Client: Which surface of the target does this minibinder cover?

Consultant: Its two helices lie across a short strand and neighbouring loops of a DUF3237 domain-containing protein from Halobacillus. Every structure and outcome here is a computed prediction, untested by experiment.

Client: The target sequence is: MSRTISRGNNLIFHTDPGGQTIRAGKWVDVTKSYPDGINVSPFYTIRVFGGNRVVSEGPVTFKLIMKIDQVSFLMLDTITVSPGEQFTKTYDVPGTGLAIKAEADVGGGIDAVDVAVFGYKF

The starting binder is: NNFKSDPEGIAEARRLLAETEAEFDQVVQQRAELKLKGKANWTPEERREFAQLTARARQLEAKANEIDDFLEQN

Each trial alters the best design so far, the template. Trial 1 makes R58K, A64I and D68G. Arg58 grazes the target loop around Ile110, Ala64 rests against target Arg23, and Asp68 forms a salt bridge with that arginine. What happens?

Consultant: Predicted binding is much weaker, with no reliable placement of the binder. Glycine removes a charge partner and may loosen the helix, though any of the changes could contribute.

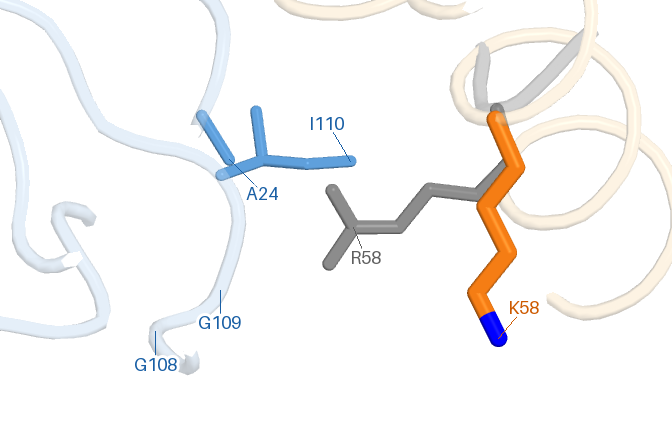
R58K overlaid on the template's pose near target Ala24 and Ile110, with the old side chain gray, the new orange and target residues blue. Here and below, any dashes link polar atoms that lie close in one sampled model; only those that persist from model to model count as bonds in the text.

Client: Trial 2 makes R31W and A57N. Arg31 pairs with target Glu57 and leans on target Ile110, which binder Ala57 just brushes.

Consultant: The result is much weaker predicted binding and no dependable pose. Losing the salt bridge could matter, as could putting polar asparagine beside a hydrophobic side chain.

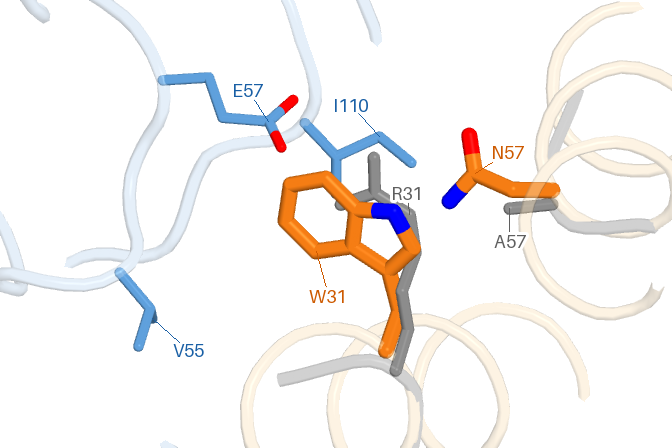
R31W and A57N overlaid on the template's pose, with target Val55, Glu57 and Ile110.

Client: Trial 3 makes L36I and N65T. Leu36 touches target Val55, while Asn65 hydrogen-bonds to target Arg23 and touches target Lys26.

Consultant: Predicted binding weakens sharply, and the binder's position becomes uncertain. Both replacements branch near the backbone, which may suit helices less, and threonine may fall short of the arginine.

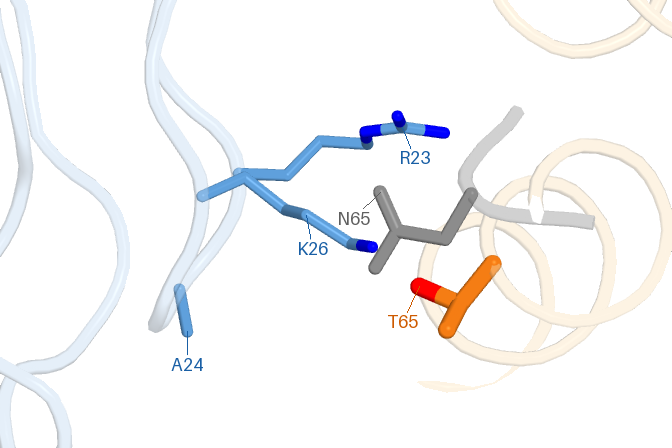
N65T beside target Arg23, Ala24 and Lys26.

Client: What about trial 4, D25Y and R31Y? Asp25 hydrogen-bonds to target Thr21, and Arg31 pairs with target Glu57.

Consultant: Binding is predicted to be far weaker. No trustworthy complex emerges, so I can only infer that the bulky rings substitute poorly for those polar contacts.

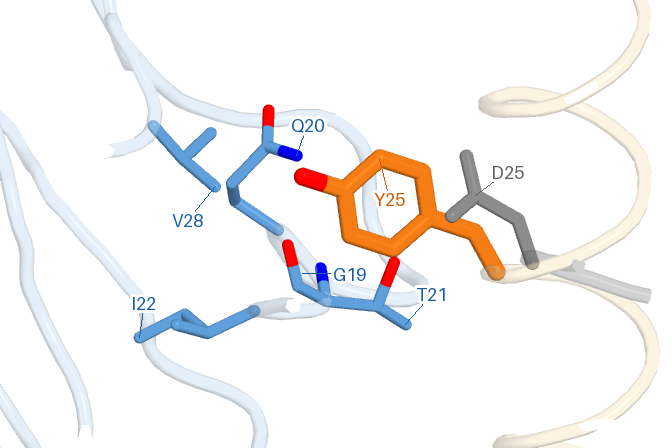
D25Y overlaid on the template's pose near target Gln20 and Thr21.

Client: Trial 5 makes R31M and A64R, replacing the partner of target Glu57 and the alanine against target Arg23.

Consultant: Predicted binding is much weaker, without a settled pose. Methionine cannot form the salt bridge, and the new arginine may crowd and repel the target's.

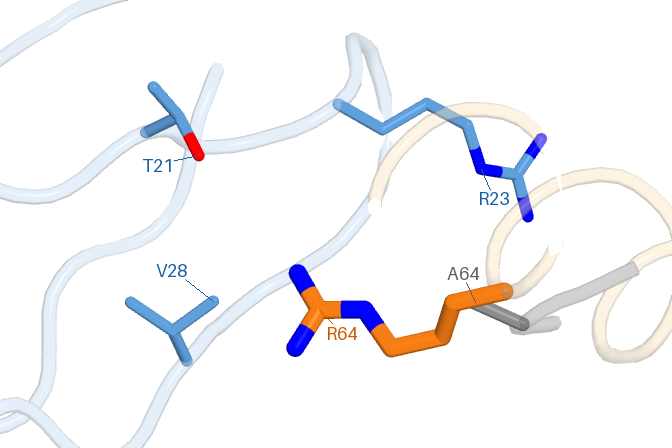
A64R beside target Thr21 and Arg23.

Client: Trial 6 makes L17S and D25N. Leu17 has no lasting target contact, and Asp25 hydrogen-bonds to target Thr21.

Consultant: Predicted binding is essentially unchanged, so the template stays. Asn25 keeps the hydrogen bond and nestles against that threonine, while binder Glu61 reaches target Ile110. Position 25 apparently needs no charge here.

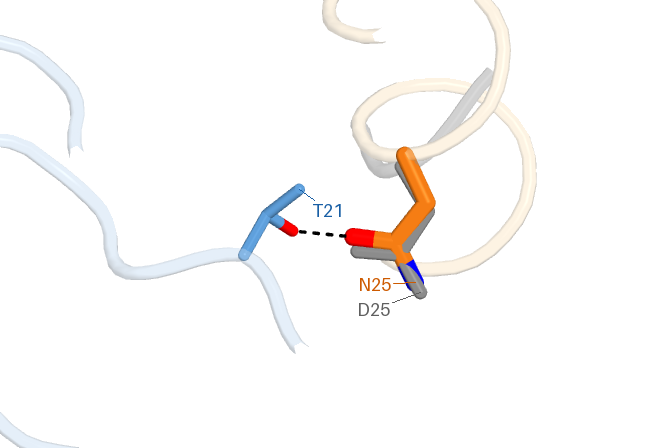
D25N beside target Thr21.

Client: Trial 7 makes Q29H and R48A. Gln29 skims target Gly18, and Arg48 has no regular partner on the target.

Consultant: Predicted binding is much stronger, and both changes enter the template. His29 lies against target Gly18, while Ala48 makes no steady contact. Binder Val28, Ala57 and Arg58 gain contacts with target Asp111, Ile110 and Gly107 respectively, though binder Ala32 leaves target Val55 and Ala64 loses a backbone hydrogen bond. A flat ring may suit glycine's exposed backbone, but neither change is tried alone.

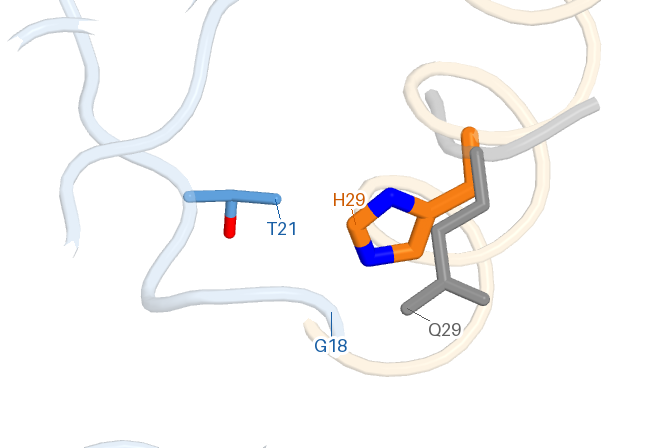
Q29H beside target Gly18 and Thr21.

Client: Trial 8 makes D25S, R31W and E61Q. On the target, Asp25 meets Thr21, Arg31 meets Glu57 and Ile110, and Glu61 touches Arg23 and hydrogen-bonds to the Ala24 backbone.

Consultant: Predicted binding is weaker. Trp31 covers target Val55, Glu57 and Ile110, and Gln61 keeps glutamate's contacts. Binder Arg58 takes over from Arg31 and Lys35 in pairing with target Glu57. Ser25 hardly reaches target Thr21, which may account for some of the loss.

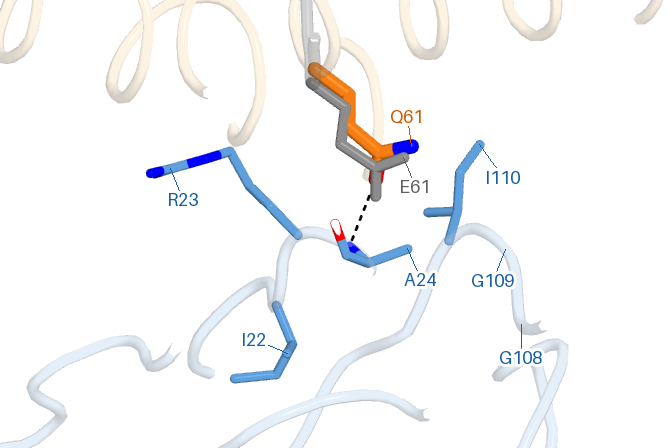
E61Q among target Arg23, Ala24 and Gly109.

Client: Trial 9 combines D25S and R31W with A32G. Asp25 and Arg31 have those same partners, and Ala32 has no steady one.

Consultant: This gives weaker predicted binding too. Trp31 covers the same patch and Ser25 hydrogen-bonds to target Thr21, but without aspartate's packing, and binder His29 leaves target Gly18. Serine may be too small, and glycine may destabilize the helix.

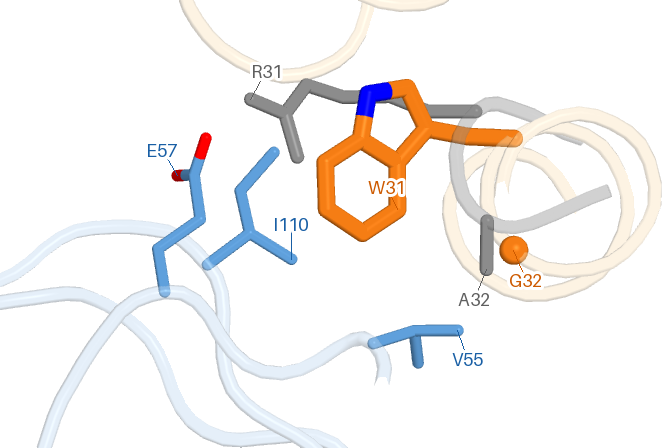
R31W and A32G beside target Val55, Glu57 and Ile110.

Client: Trial 10 makes R31E and R58M. Arg31 pairs with target Glu57, and Arg58 hydrogen-bonds to the backbone of target Gly107 and Gly108.

Consultant: Predicted binding becomes far weaker, with no credible docking. Glu31 probably repels the target's glutamate, and methionine's side chain cannot donate those hydrogen bonds.

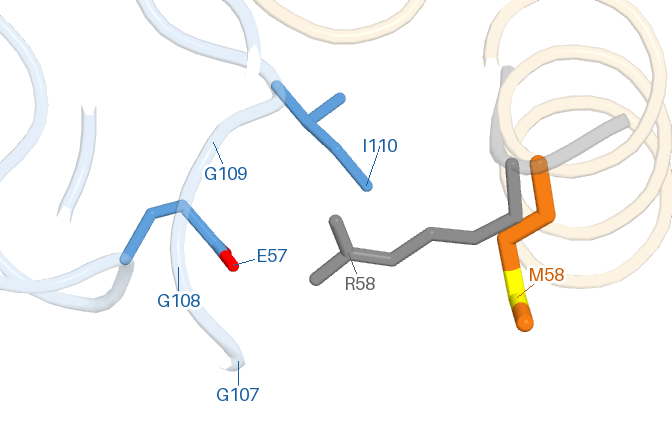
R58M overlaid on the template's pose near target Glu57, Gly107 and Gly108.

Client: Trial 11 makes F24I and R31W. Phe24 lies on target Thr21 and Arg23, and Arg31 meets target Glu57 and Ile110.

Consultant: Binding is predicted to be much weaker, and the pose is unresolved. Giving up both the phenyl ring's packing and a salt bridge may cost too much in this setting.

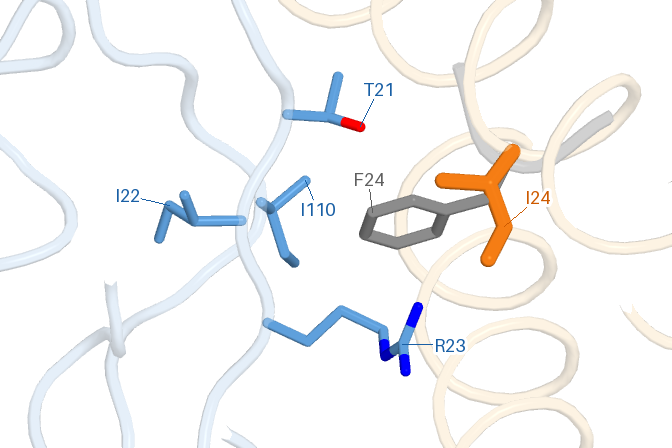
F24I overlaid on the template's pose near target Thr21 and Arg23.

Client: Trial 12 makes F24I, R31W and E61Q, so it also replaces the glutamate against target Arg23 and Ala24.

Consultant: Predicted binding is much stronger, and all three changes join the template. Ile24 only grazes the target, Trp31 spans target Val55, Glu57 and Ile110, and binder Arg58 pairs with that glutamate. Gln61 touches target Arg23 and hydrogen-bonds to the target's Gly109 backbone.

Only E61Q separates this from trial 11, so it is decisive here, perhaps because an amide can donate a hydrogen bond and avoids burying a charge. Context matters, since trial 8 also has Trp31 and Gln61, but alongside Phe24 and Ser25.

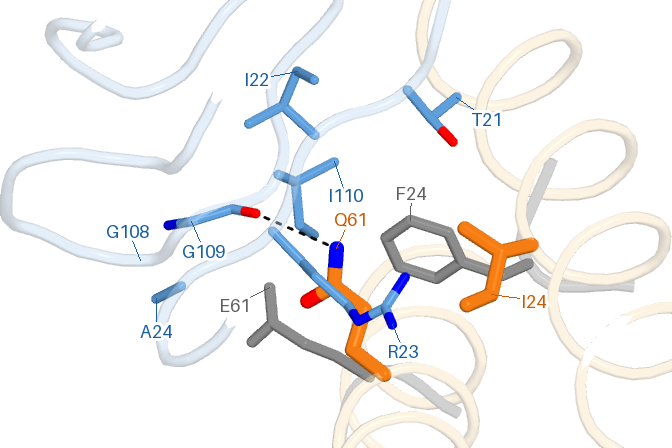
E61Q and F24I among target Thr21, Arg23 and Gly109.

Client: Trial 13 makes D25N, Q61E and N65D. On the target, Asp25 hydrogen-bonds to Thr21, Gln61 to Gly109, and Asn65 to Arg23 and the Ala24 backbone.

Consultant: Much weaker binding is predicted, with no reliable pose. Since D25N is tolerated in trial 6, I suspect the new acids, which lack the amides' hydrogen bond donors.

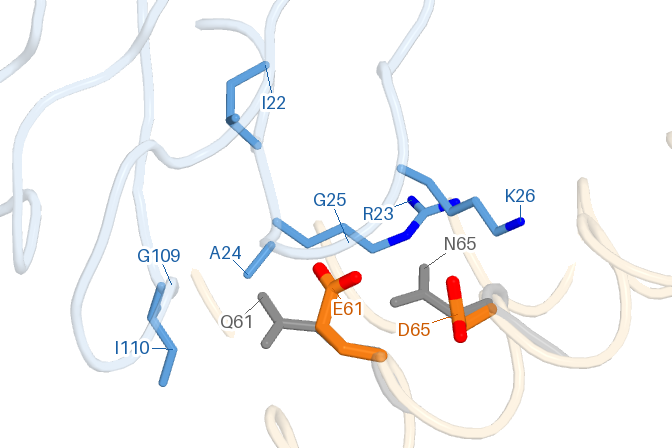
Q61E and N65D overlaid on the template's pose near target Arg23, Ala24 and Gly109.

Client: Trial 14 makes Q61R and D69L. Gln61 sits by target Arg23 and Gly109, and Asp69 forms a salt bridge with target Lys26.

Consultant: Predicted binding weakens greatly, leaving the placement unclear. Adding a positive charge and removing a negative one probably suits this basic patch poorly.

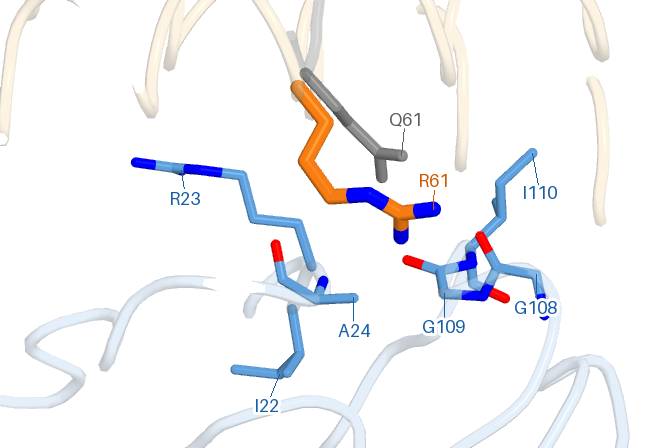
Q61R overlaid on the template's pose near target Arg23 and Gly109.

Client: Trial 15 makes K35V, D68W and D69Q. Lys35 hydrogen-bonds to the target's Val55 backbone, while Asp68 and Asp69 pair with target Arg23 and Lys26.

Consultant: The prediction is far weaker binding, with no convincing complex. Losing both acids is a plausible cause, and valine's side chain cannot replace lysine's hydrogen bond.

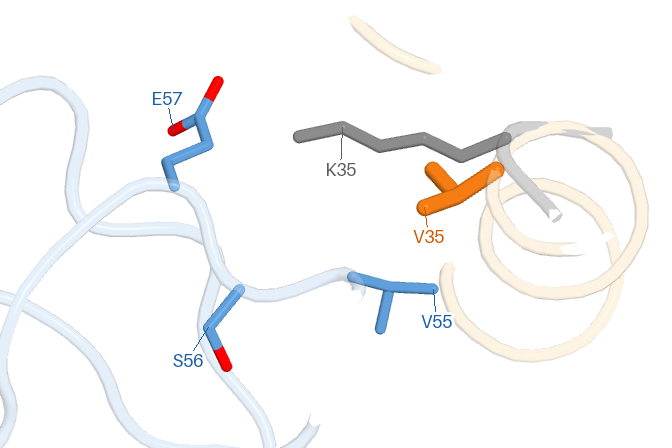
K35V overlaid on the template's pose near target Val55, Ser56 and Glu57.

Client: Trial 16 makes I24N, K35N and D69Q. Ile24 brushes target Thr21 and Arg23, Lys35 holds target Val55, and Asp69 pairs with target Lys26.

Consultant: Predicted binding is much weaker, and the new contacts cannot be read reliably. Asn35 may be too short to reach the loop, and Gln69 lacks the charge for a salt bridge.

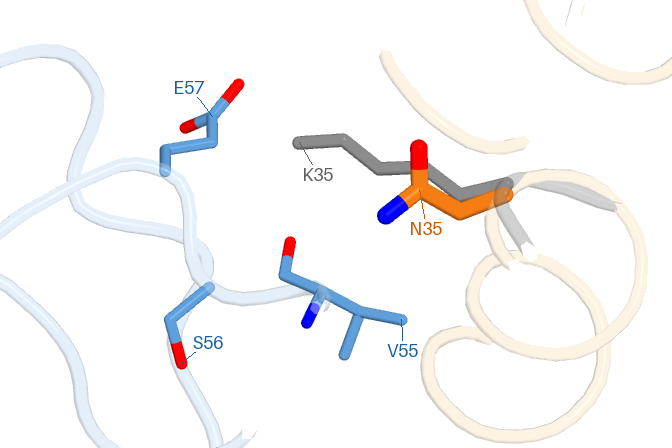
K35N overlaid on the template's pose near target Val55, Ser56 and Glu57.

Client: Trial 17 makes K35L and R58Y. Lys35 bonds to the target's Val55 backbone, and Arg58 engages target Glu57, Gly108 and Ile110.

Consultant: Predicted binding comes out far weaker, with no firm pose. Removing both positive charges may leave the target's glutamate unpartnered.

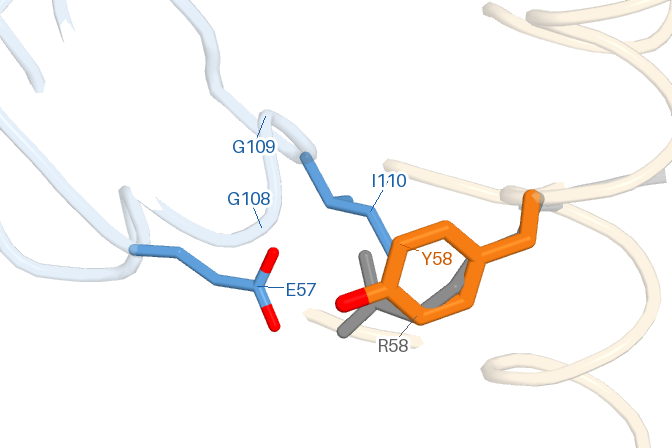
R58Y overlaid on the template's pose near target Glu57, Gly108 and Ile110.

Client: Which design is best overall?

Consultant: The one from trial 12, carrying F24I, Q29H, R31W, R48A and E61Q, with much stronger predicted binding than the start. Its sequence is: NNFKSDPEGIAEARRLLAETEAEIDQVVHQWAELKLKGKANWTPEERAEFAQLTARARQLQAKANEIDDFLEQN

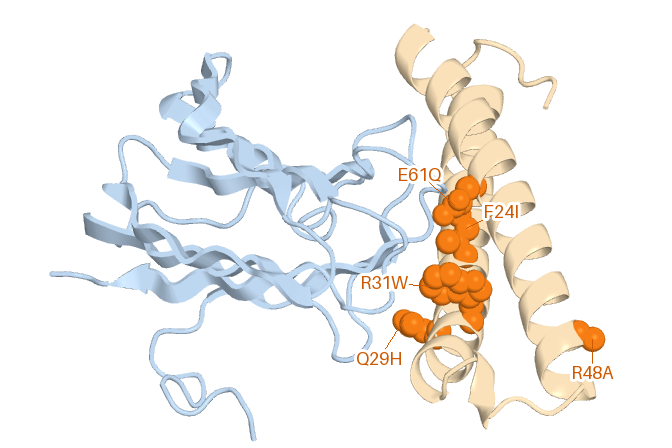
The final complex, with the target pale blue, the binder pale orange and changed side chains as orange spheres.

Client: So what does this target want from a binder?

Consultant: On the first helix, the predictions favor hydrophobic Val28, Trp31, Ala32 and Leu36 over the target's Val55 and Ile110 patch, with the tryptophan's success depending on its neighbours. Around them, binder Asp25, His29 and Lys35 supply hydrogen bonds to target Thr21, Gly18 and Val55.

On the second helix, they favor Arg58 for target Glu57, a small residue at 64, and neutral amides at 61 and 65. Acids at binder positions 21, 68, 69 and 72 complement target Arg23, Lys26 and Lys32.

They disfavor serine at 25, stripping those acids, placing arginine against target Arg23, or replacing binder Lys35 and Arg58. Most of these preferences are inferred from changes made together.